Mutating a nanobody against dephospho-CoA kinase

The target is dephospho-CoA kinase from Verrucomicrobiota, the enzyme that completes coenzyme A synthesis. The binder is a 112-residue nanobody, numbered sequentially along its chain rather than by an antibody scheme.

Target sequence: MRLGLTGGIGCGKSTVVQVFREAGWRALETDRIVADLLDHDESVRSTLRARWPEVISSEGGLDRKKVAVRVFADEVELRWLEALLHPRVRQEWSDQIDADPQAEWLVEIPLLFEKRLETHFDLTVCVSSSYEIILRRMEGRGYSKSETEQRMCRQMPLADKMSRADHVIFNAGSIEFLKQQTTCLIQQLRQSPTKSD

Starting nanobody: EVQLVESGGGLVQAGGSLRLSCVASGITVSNAFLAWYRQPPGNERDWVATIGKIKPLYADSVKGRFTVSRDNAKNTLYLQMNSLEPEDTATYYCWDDWRQIWGQGTLVTVSS

A model of the two together, with the target as the first chain:
Amino acid sequence: MRLGLTGGIGCGKSTVVQVFREAGWRALETDRIVADLLDHDESVRSTLRARWPEVISSEGGLDRKKVAVRVFADEVELRWLEALLHPRVRQEWSDQIDADPQAEWLVEIPLLFEKRLETHFDLTVCVSSSYEIILRRMEGRGYSKSETEQRMCRQMPLADKMSRADHVIFNAGSIEFLKQQTTCLIQQLRQSPTKSD
Amino acid sequence: EVQLVESGGGLVQAGGSLRLSCVASGITVSNAFLAWYRQPPGNERDWVATIGKIKPLYADSVKGRFTVSRDNAKNTLYLQMNSLEPEDTATYYCWDDWRQIWGQGTLVTVSS
Repeated sequence: MRLGLTGGIGCGKSTVVQVFREAGWRALETDRIVADLLDHDESVRSTLRARWPEVISSEGGLDRKKVAVRVFADEVELRWLEALLHPRVRQEWSDQIDADPQAEWLVEIPLLFEKRLETHFDLTVCVSSSYEIILRRMEGRGYSKSETEQRMCRQMPLADKMSRADHVIFNAGSIEFLKQQTTCLIQQLRQSPTKSD
Repeated sequence: EVQLVESGGGLVQAGGSLRLSCVASGITVSNAFLAWYRQPPGNERDWVATIGKIKPLYADSVKGRFTVSRDNAKNTLYLQMNSLEPEDTATYYCWDDWRQIWGQGTLVTVSS
């Protein structure tokens, strides 16, 4: 079975991913694939060096903070970086699934519906929360209200993600309840009568 | 070298059907992220359909009338277009998301 996981910024996607992993699912987070490409992929690094020489550290490695500052300030540069990275990210999780197609897979993709990637998954799951809870969680990560709202505007509205997903997990603020909902969903997904098709 | 070559366009009366083909070389269609787009005369390019590993997705304007499919043996992506309307008149393009490559396009004209 192949699940696509998405959700709003600050809604608790990483906690949901952890529960799936503990239940024996193979889980991929696209942000970690991006980080690995930036750190280790020579084609990506060479291309970035050619366009943004200033992002090369004194030790010869890429300075991911400088990359982030560059794309935060300039939408043209963000779109250029996305065009470089997104196809490679998609190929990476697709290749891993194809190498072990009988496993239970979860792929966390922030732009799952915006990029029509649900076409690659049997079912989709959206992790949701209230605006107040999102702001509180993002503040705990060091983001201002303004920074949080800016990041939210880069995605489709959370309500639209919820309506498109096959399942919704709602984070009401309790980590333990979020984990319990996730465990219940995993049990439902493993029941055979509705999954035999 | 990766290439996408569309064919099957032409003139058809409203209510008619056409099947478009996109023959790929340098890639395998079963392992690619492929889509159909269309560009109506004087307008921007619009998304039509995407085929993934599991299921297709369609624009609302074509749901129930168009079907995207692939033939792995022929390395070909298809768009079956039924119940064609004059508003379907456009140049139709095949798109490879992984490589960011367009085909040359094939013109479909639907007469009233």

The site on the target combines a helical face (Pro87, Arg90, Gln91, Trp93, Ser94, Asp98), a stretch of helix and loop from Arg116 to Asp122, and Arg2 on a strand. All structures here are computed, and every effect on binding is a prediction drawn from them, not a measurement. Each round mutates the template, meaning the best design so far, and is judged against it.

Does F33P strengthen the binder's hold, given that Phe33 in its CDR1 loop rests against the target's Arg90, Trp93 and His120? No, predicted binding gets weaker, and the starting design remains the template. Proline reaches only His120. The binder's Asn31 gains a backbone hydrogen bond to that histidine while its Lys53 loses one. Proline's small ring probably cannot span the two parts of the site as phenylalanine does.

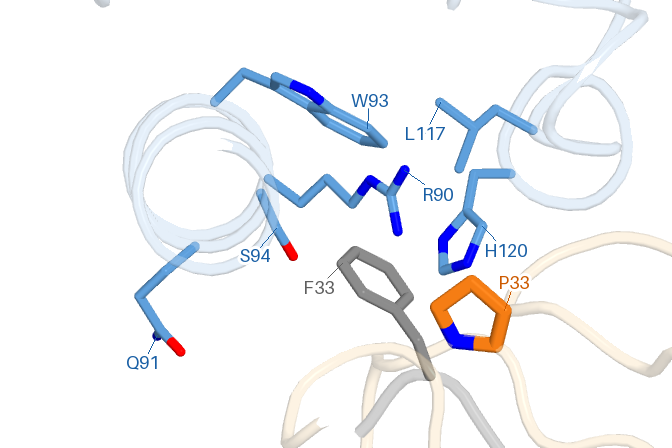
F33P beside the target's Arg90, Trp93 and His120, with the old side chain gray, the new one orange and target residues blue. Here and below, any dashes link polar atoms that lie close in one sampled model; the description keeps to bonds found in a majority of the models.

In what direction, if any, would G52T+K55R move binding? Both lie in CDR2, where Gly52 grazes the target's Thr119 and His120, and Lys55 lies against Glu118 and Thr119, bonding backbone to backbone with the latter. The prediction is sharply downward, so neither mutation is kept. No reliable bound arrangement emerges. Threonine may crowd a spot where glycine fits, but this pair alone cannot assign blame.

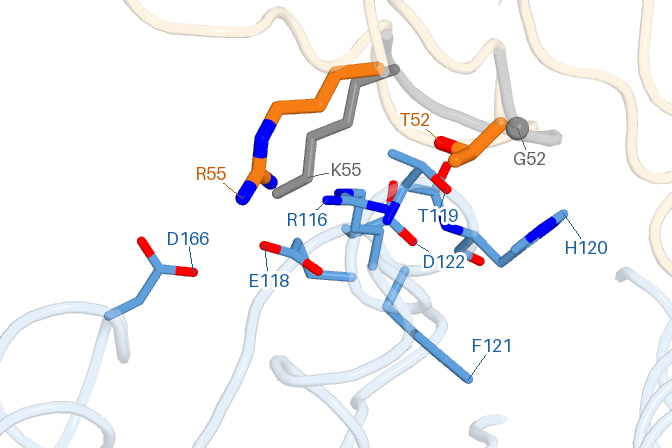
G52T+K55R overlaid on the template's pose, near the target's Glu118, Thr119 and His120.

Would ordering G52F+K53H give me a better binder? Next to the lightly touching Gly52, the binder's Lys53 forms a salt bridge with the target's Asp98 and backbone hydrogen bonds with Thr119 and His120. No, a far worse binder is predicted, and the template stands. Again the complex cannot be modelled with confidence. Replacing Gly52 is common to both such results, though losing lysine's charge could also matter.

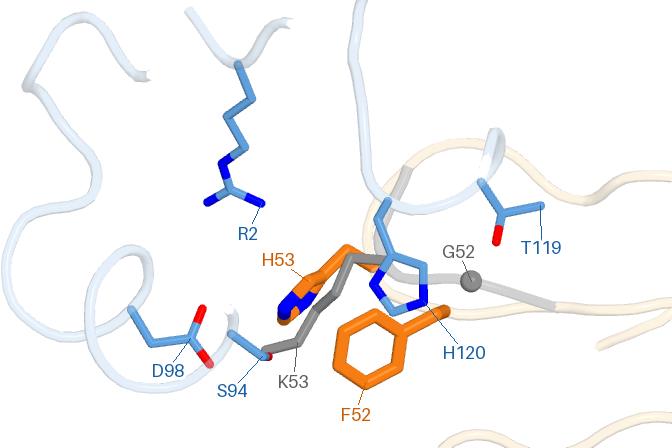
G52F+K53H near the target's Asp98, Thr119 and His120.

Would K55R+W98I hurt the binder's grip, with Lys55 lying along the target's Glu118 and Thr119 and Trp98, in CDR3, leaning on Gln91? No, it is predicted to improve it, and this variant becomes the template. Arg55 keeps the backbone bond to Thr119 and adds a hydrogen bond to the backbone of Glu118, while Ile98 touches both Arg90 and Gln91. The binder's Phe33 also reaches Ser94 and Leu117, though its Lys53 loses the bond to His120. Arginine's extra hydrogen-bond donors and isoleucine's compact shape may each help. The result also points to threonine as the likelier trouble in G52T+K55R.

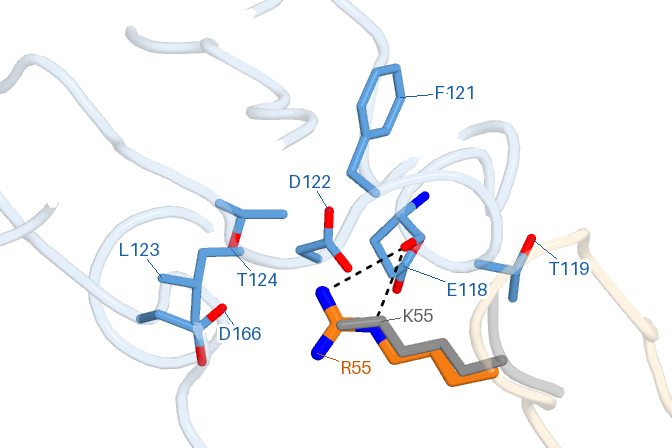
K55R near the target's Glu118, Thr119, Phe121 and Asp122.

What's the binding verdict on K53H+P56N? The binder's Lys53 pairs with the target's Asp98, near the like charge of Arg2, and its Pro56 only brushes Thr119. The prediction is unfavorable: weaker binding, so the pair is dropped. His53 retains the backbone bond to Thr119 but loses the salt bridge, and Asn56 remains peripheral. The binder's Leu57 picks up Glu118 and Thr119. A shorter, mostly neutral histidine plausibly serves Asp98 poorly, although its effect is not isolated.

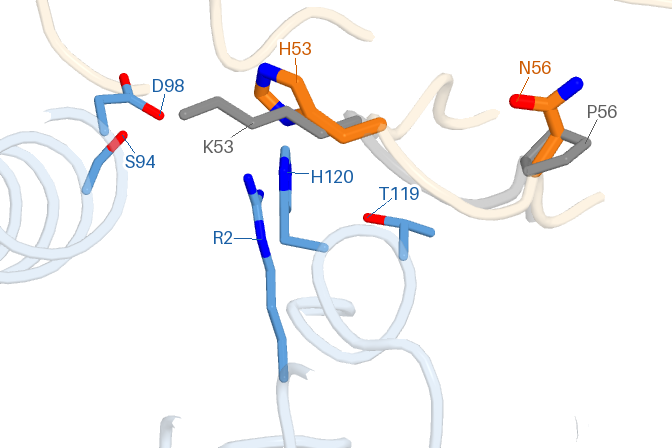
K53H+P56N near the target's Arg2, Asp98 and Thr119.

Does A32G tighten the hold, when Ala32 in CDR1 has no lasting contact with the target? Yes, it strengthens predicted binding and joins the template. The backbone of Gly32 hydrogen-bonds to the target's His120, and the binder's Lys53 now rests on that histidine too, while its Phe33 loses Leu117. Removing the methyl group probably gives the loop room or freedom to settle closer.

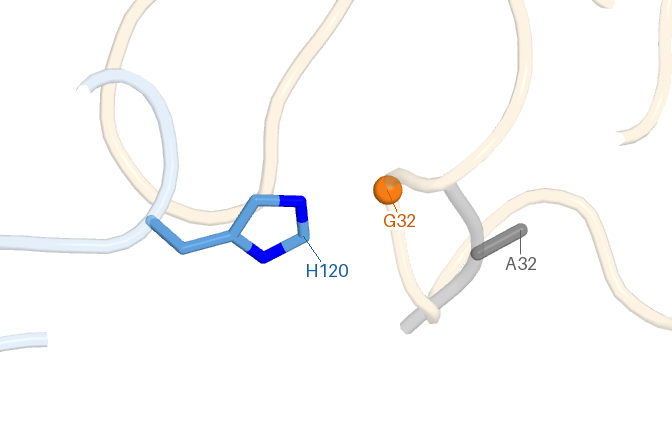
A32G beside the target's His120.

Which way, if either, would K53R+P56V move binding? The binder's Lys53 contacts the target's Asp98, Thr119 and His120, and its Pro56 skims Thr119. The computed direction is upward, and both mutations are carried forward. Arg53 keeps the salt bridge and the backbone bond to Thr119, adding hydrogen bonds to Ser94 and His120 despite the nearby positive charge of Arg2. Val56 makes no steady contact. Elsewhere, the binder's Asn31 bonds to Asp98, Phe33 regains Leu117 and Thr50 meets Arg116, while Gly32 gives up its bond to His120. Arginine's broad, charged tip likely helps by engaging several partners at once, but replacing proline may also relax the loop.

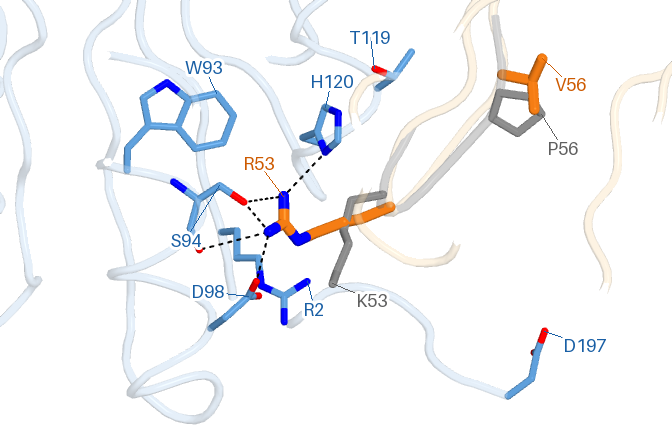
K53R+P56V near the target's Arg2, Ser94, Asp98, Thr119 and His120.

Would I get a better binder by ordering F33L, now that Phe33 nestles among the target's Arg90, Trp93, Ser94, Leu117 and His120? No, the prediction is a much worse binder, and phenylalanine stays. Leucine only grazes Arg116, Leu117, Thr119 and His120. The binder also loses the bonds from its Asn31 to Asp98 and its Arg53 to the Ser94 backbone. Being hydrophobic seems insufficient here, since the flat ring apparently fills the space and steadies neighboring contacts in a way leucine does not.

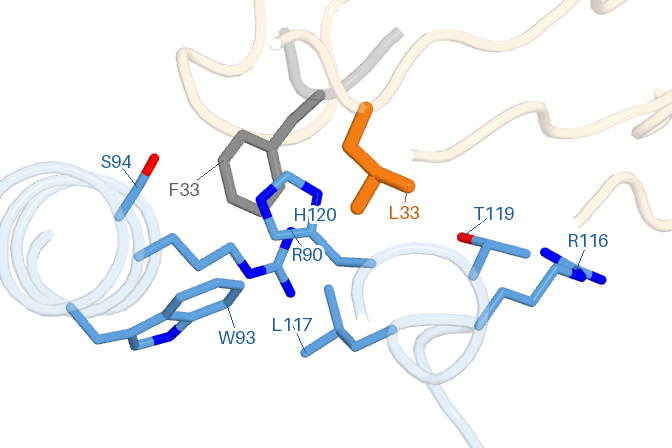
F33L among the target's Arg90, Trp93, Ser94, Leu117 and His120.

Would N31K+L57V loosen the grip? Asn31 in CDR1 hydrogen-bonds to the target's Asp98, and Leu57 in CDR2 lies against Arg116, Glu118 and Thr119. No, modelled binding should hold about steady, and the template is unchanged. Val57 keeps all three partners, but Lys31 hardly reaches Asp98. The binder's Arg53 loses hydrogen bonds to His120 and the Ser94 backbone, and its Ile54 loses touch with Asp122. The contacts do not explain why these losses cost so little.

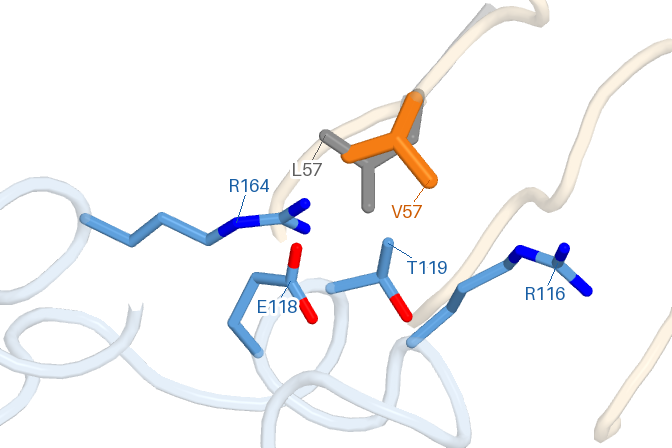
L57V near the target's Arg116, Glu118 and Thr119.

What's the verdict on L57V alone, trimming the binder's leucine where it meets the target's Arg116, Glu118 and Thr119? The prediction is indifferent: no real change, so Leu57 stays. Valine touches the same residues, which suggests that leucine's extra carbon adds little.

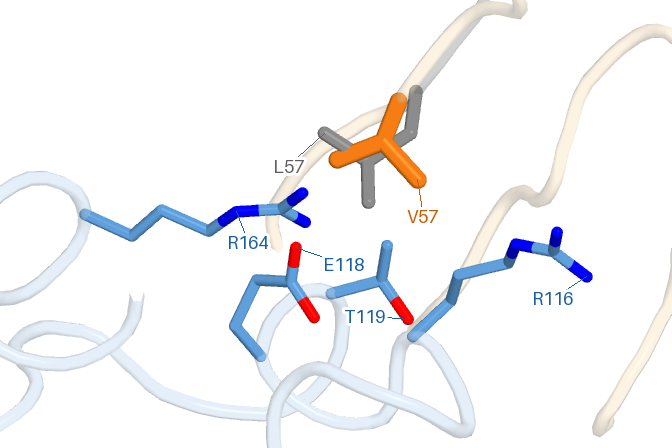
L57V against the target's Arg116, Glu118 and Thr119.

Does F33I+L57F strengthen the hold? The binder's Phe33 spans the target's Arg90, Trp93, Ser94, Leu117 and His120, while its Leu57 covers Arg116, Glu118 and Thr119. No, predicted binding gets far weaker, and both are discarded. The nanobody shifts, leaving Ile33 on just Thr119 and His120, and Phe57 without Arg116. Its Arg53 finds a salt bridge with Asp122 but loses the Ser94 backbone. Losing the ring at 33 is a likely cause, as with F33L, though bulk at 57 may contribute.

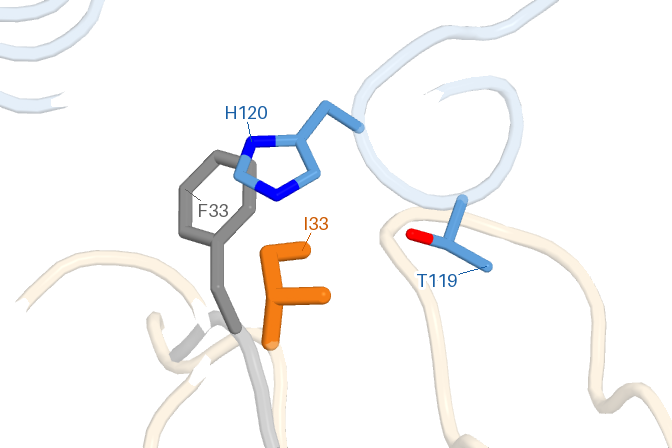
F33I near the target's Thr119 and His120, with the template overlaid on the variant's pose.

In what direction would G52F+I54M take binding, if any? The binder's Gly52 sits just within reach of the target's Thr119 and His120, and its Ile54 bonds to the Thr119 backbone while pressing on His120, Phe121 and Asp122. The prediction is steeply downward, and the template is retained. No dependable pose is found. A ring at 52 may keep CDR2 from approaching the target's backbone, so methionine cannot be judged separately.

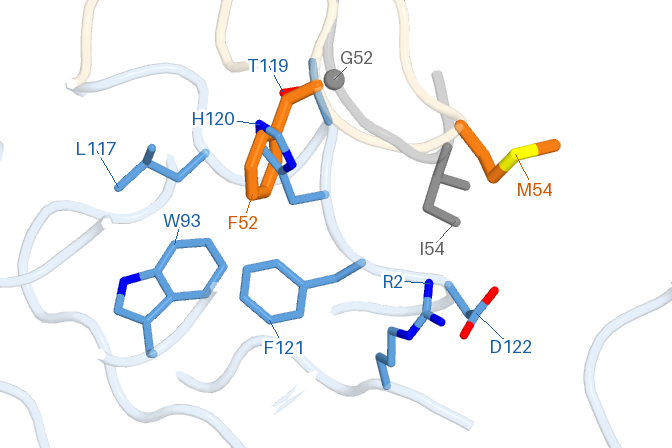
G52F+I54M overlaid on the template's pose, near the target's Thr119, His120, Phe121 and Asp122.

Would ordering G32L+F33S give me a better binder, where Gly32 skims the target's His120 and Phe33 reaches from Arg90 and Trp93 across to Leu117 and His120? No, a roughly equivalent binder is predicted, and the template stays. The nanobody repositions, with Leu32 making no steady contact and Ser33 hydrogen-bonding to Thr119 and touching His120. Its Thr50 moves from Arg116 to Thr119, and its Arg53 meets Arg2 and Phe121. This different fit may make up for the missing ring, so phenylalanine is not the only workable choice at 33.

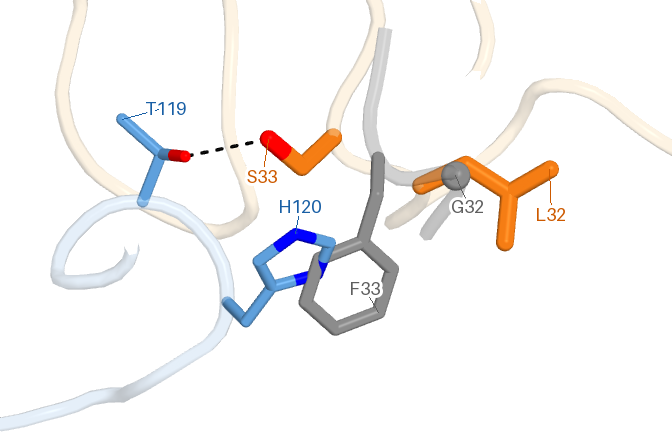
G32L+F33S near the target's Thr119 and His120, with the template overlaid on the variant's pose.

Would F33L+R55A hurt the grip? The binder's Phe33 bridges the two parts of the site, and its Arg55 hydrogen-bonds to the target's backbone at Glu118, Thr119, Phe121 and Asp122. Yes, it is expected to weaken binding greatly, and neither is adopted. Leu33 rests only on Leu117, and Ala55 only on Thr119, with those hydrogen bonds gone. Alanine's methyl group cannot replace arginine's donors, but F33L already causes a large predicted drop alone, so the cost of R55A is uncertain.

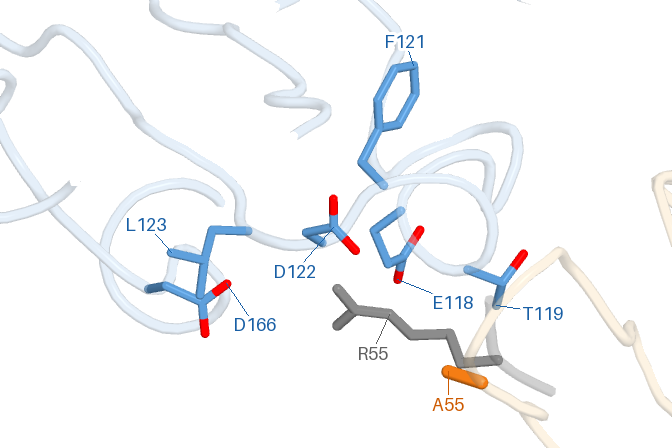
R55A near the target's Glu118, Thr119, Phe121 and Asp122.

What's the binding verdict on N31K+I98F, given that the binder's Asn31 bonds to the target's Asp98 and its Ile98 lies on Pro87, Arg90 and Gln91? It is unfavorable: weaker predicted binding, with no change of template. Phe98 loses Arg90, Lys31 scarcely meets Asp98, and the binder's Arg53 loses contacts with Ser94 and His120. Since N31K was tolerated alongside L57V, phenylalanine is the likelier cause, perhaps fitting this helix less closely than isoleucine.

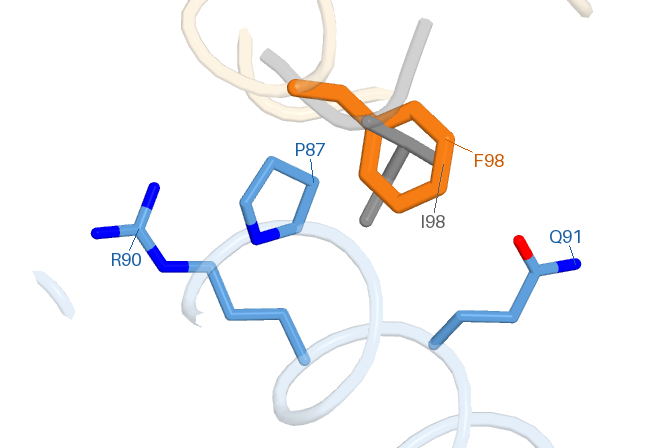
I98F beside the target's Pro87, Arg90 and Gln91.

Does G52S+I98M strengthen the hold? The binder's Gly52 lightly touches the target's Thr119 and His120, and its Ile98 covers Pro87, Arg90 and Gln91. No, predicted binding gets much weaker, so the template stands. There is no trustworthy pose to inspect. Even serine may be too large at 52, or the loop may need a backbone shape that favors glycine, though methionine's share is unknown.

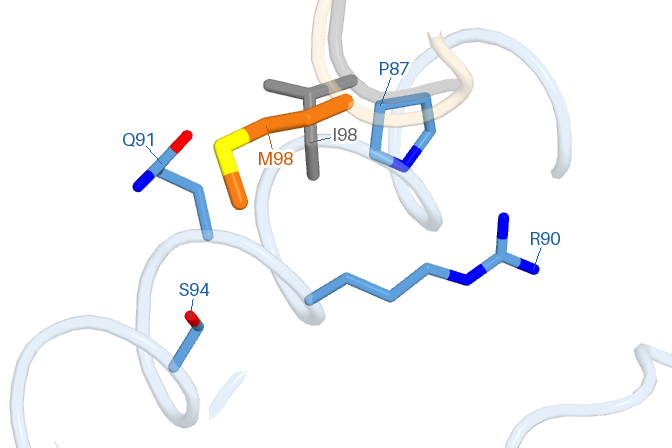
I98M overlaid on the template's pose, near the target's Pro87, Arg90 and Gln91.

In what direction, if any, would N31K alone move binding, replacing the binder's asparagine that bonds to the target's Asp98? In no clear direction; predicted binding stays put, as does the template. Lys31 forms no salt bridge despite the opposite charges, and the binder's Arg53 again loses contacts with Ser94 and His120. Those contacts and the asparagine's bond appear dispensable, which adds to the suspicion that I98F caused the decline in N31K+I98F.

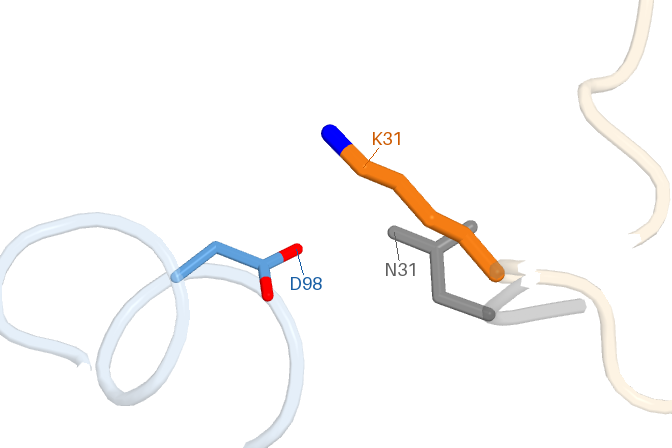
N31K beside the target's Asp98.

The best design overall carries A32G+K53R+K55R+P56V+W98I. It is predicted to bind far better than the starting nanobody, and its interface is modelled with confidence.

Final nanobody: EVQLVESGGGLVQAGGSLRLSCVASGITVSNGFLAWYRQPPGNERDWVATIGRIRVLYADSVKGRFTVSRDNAKNTLYLQMNSLEPEDTATYYCWDDIRQIWGQGTLVTVSS

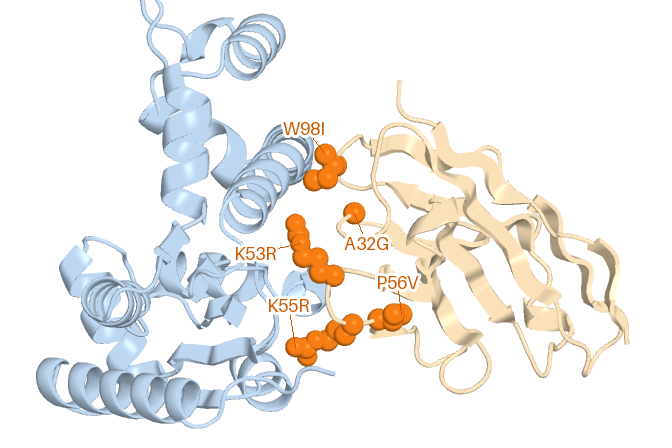
The final complex, with the target pale blue, the binder pale orange and side chains that differ from the start as orange spheres.

So what does this target want from a binder? The predictions favor a CDR2 loop lying close along the target's Glu118 to Asp122, with binder residues 53 to 55 bonding backbone to backbone with Thr119. They favor arginine at 53 to pair with the target's Asp98, hydrophobic Ile54 against His120 and Phe121, and arginine at 55 to donate hydrogen bonds to the target's backbone. In this pose, the binder's Phe33 best fills the space between Arg90, Trp93 and Leu117, with glycine beside it at 32. In CDR3 they favor a compact, branched Ile98 on the helix, next to the binder's Asp97, which forms a salt bridge with Arg90. Both arginines and Ile98 entered in paired mutations, so their individual contributions remain inferences.

The predictions tolerate lysine at binder position 31 and valine at 57. They argue against proline, leucine or isoleucine at 33, although serine with Leu32 holds its own in a shifted pose, and more tentatively against histidine at 53 and aromatic rings at 98. Above all they favor keeping Gly52: it scarcely touches the target, yet every variant replacing it, always with a second mutation, lacks a credible modelled pose.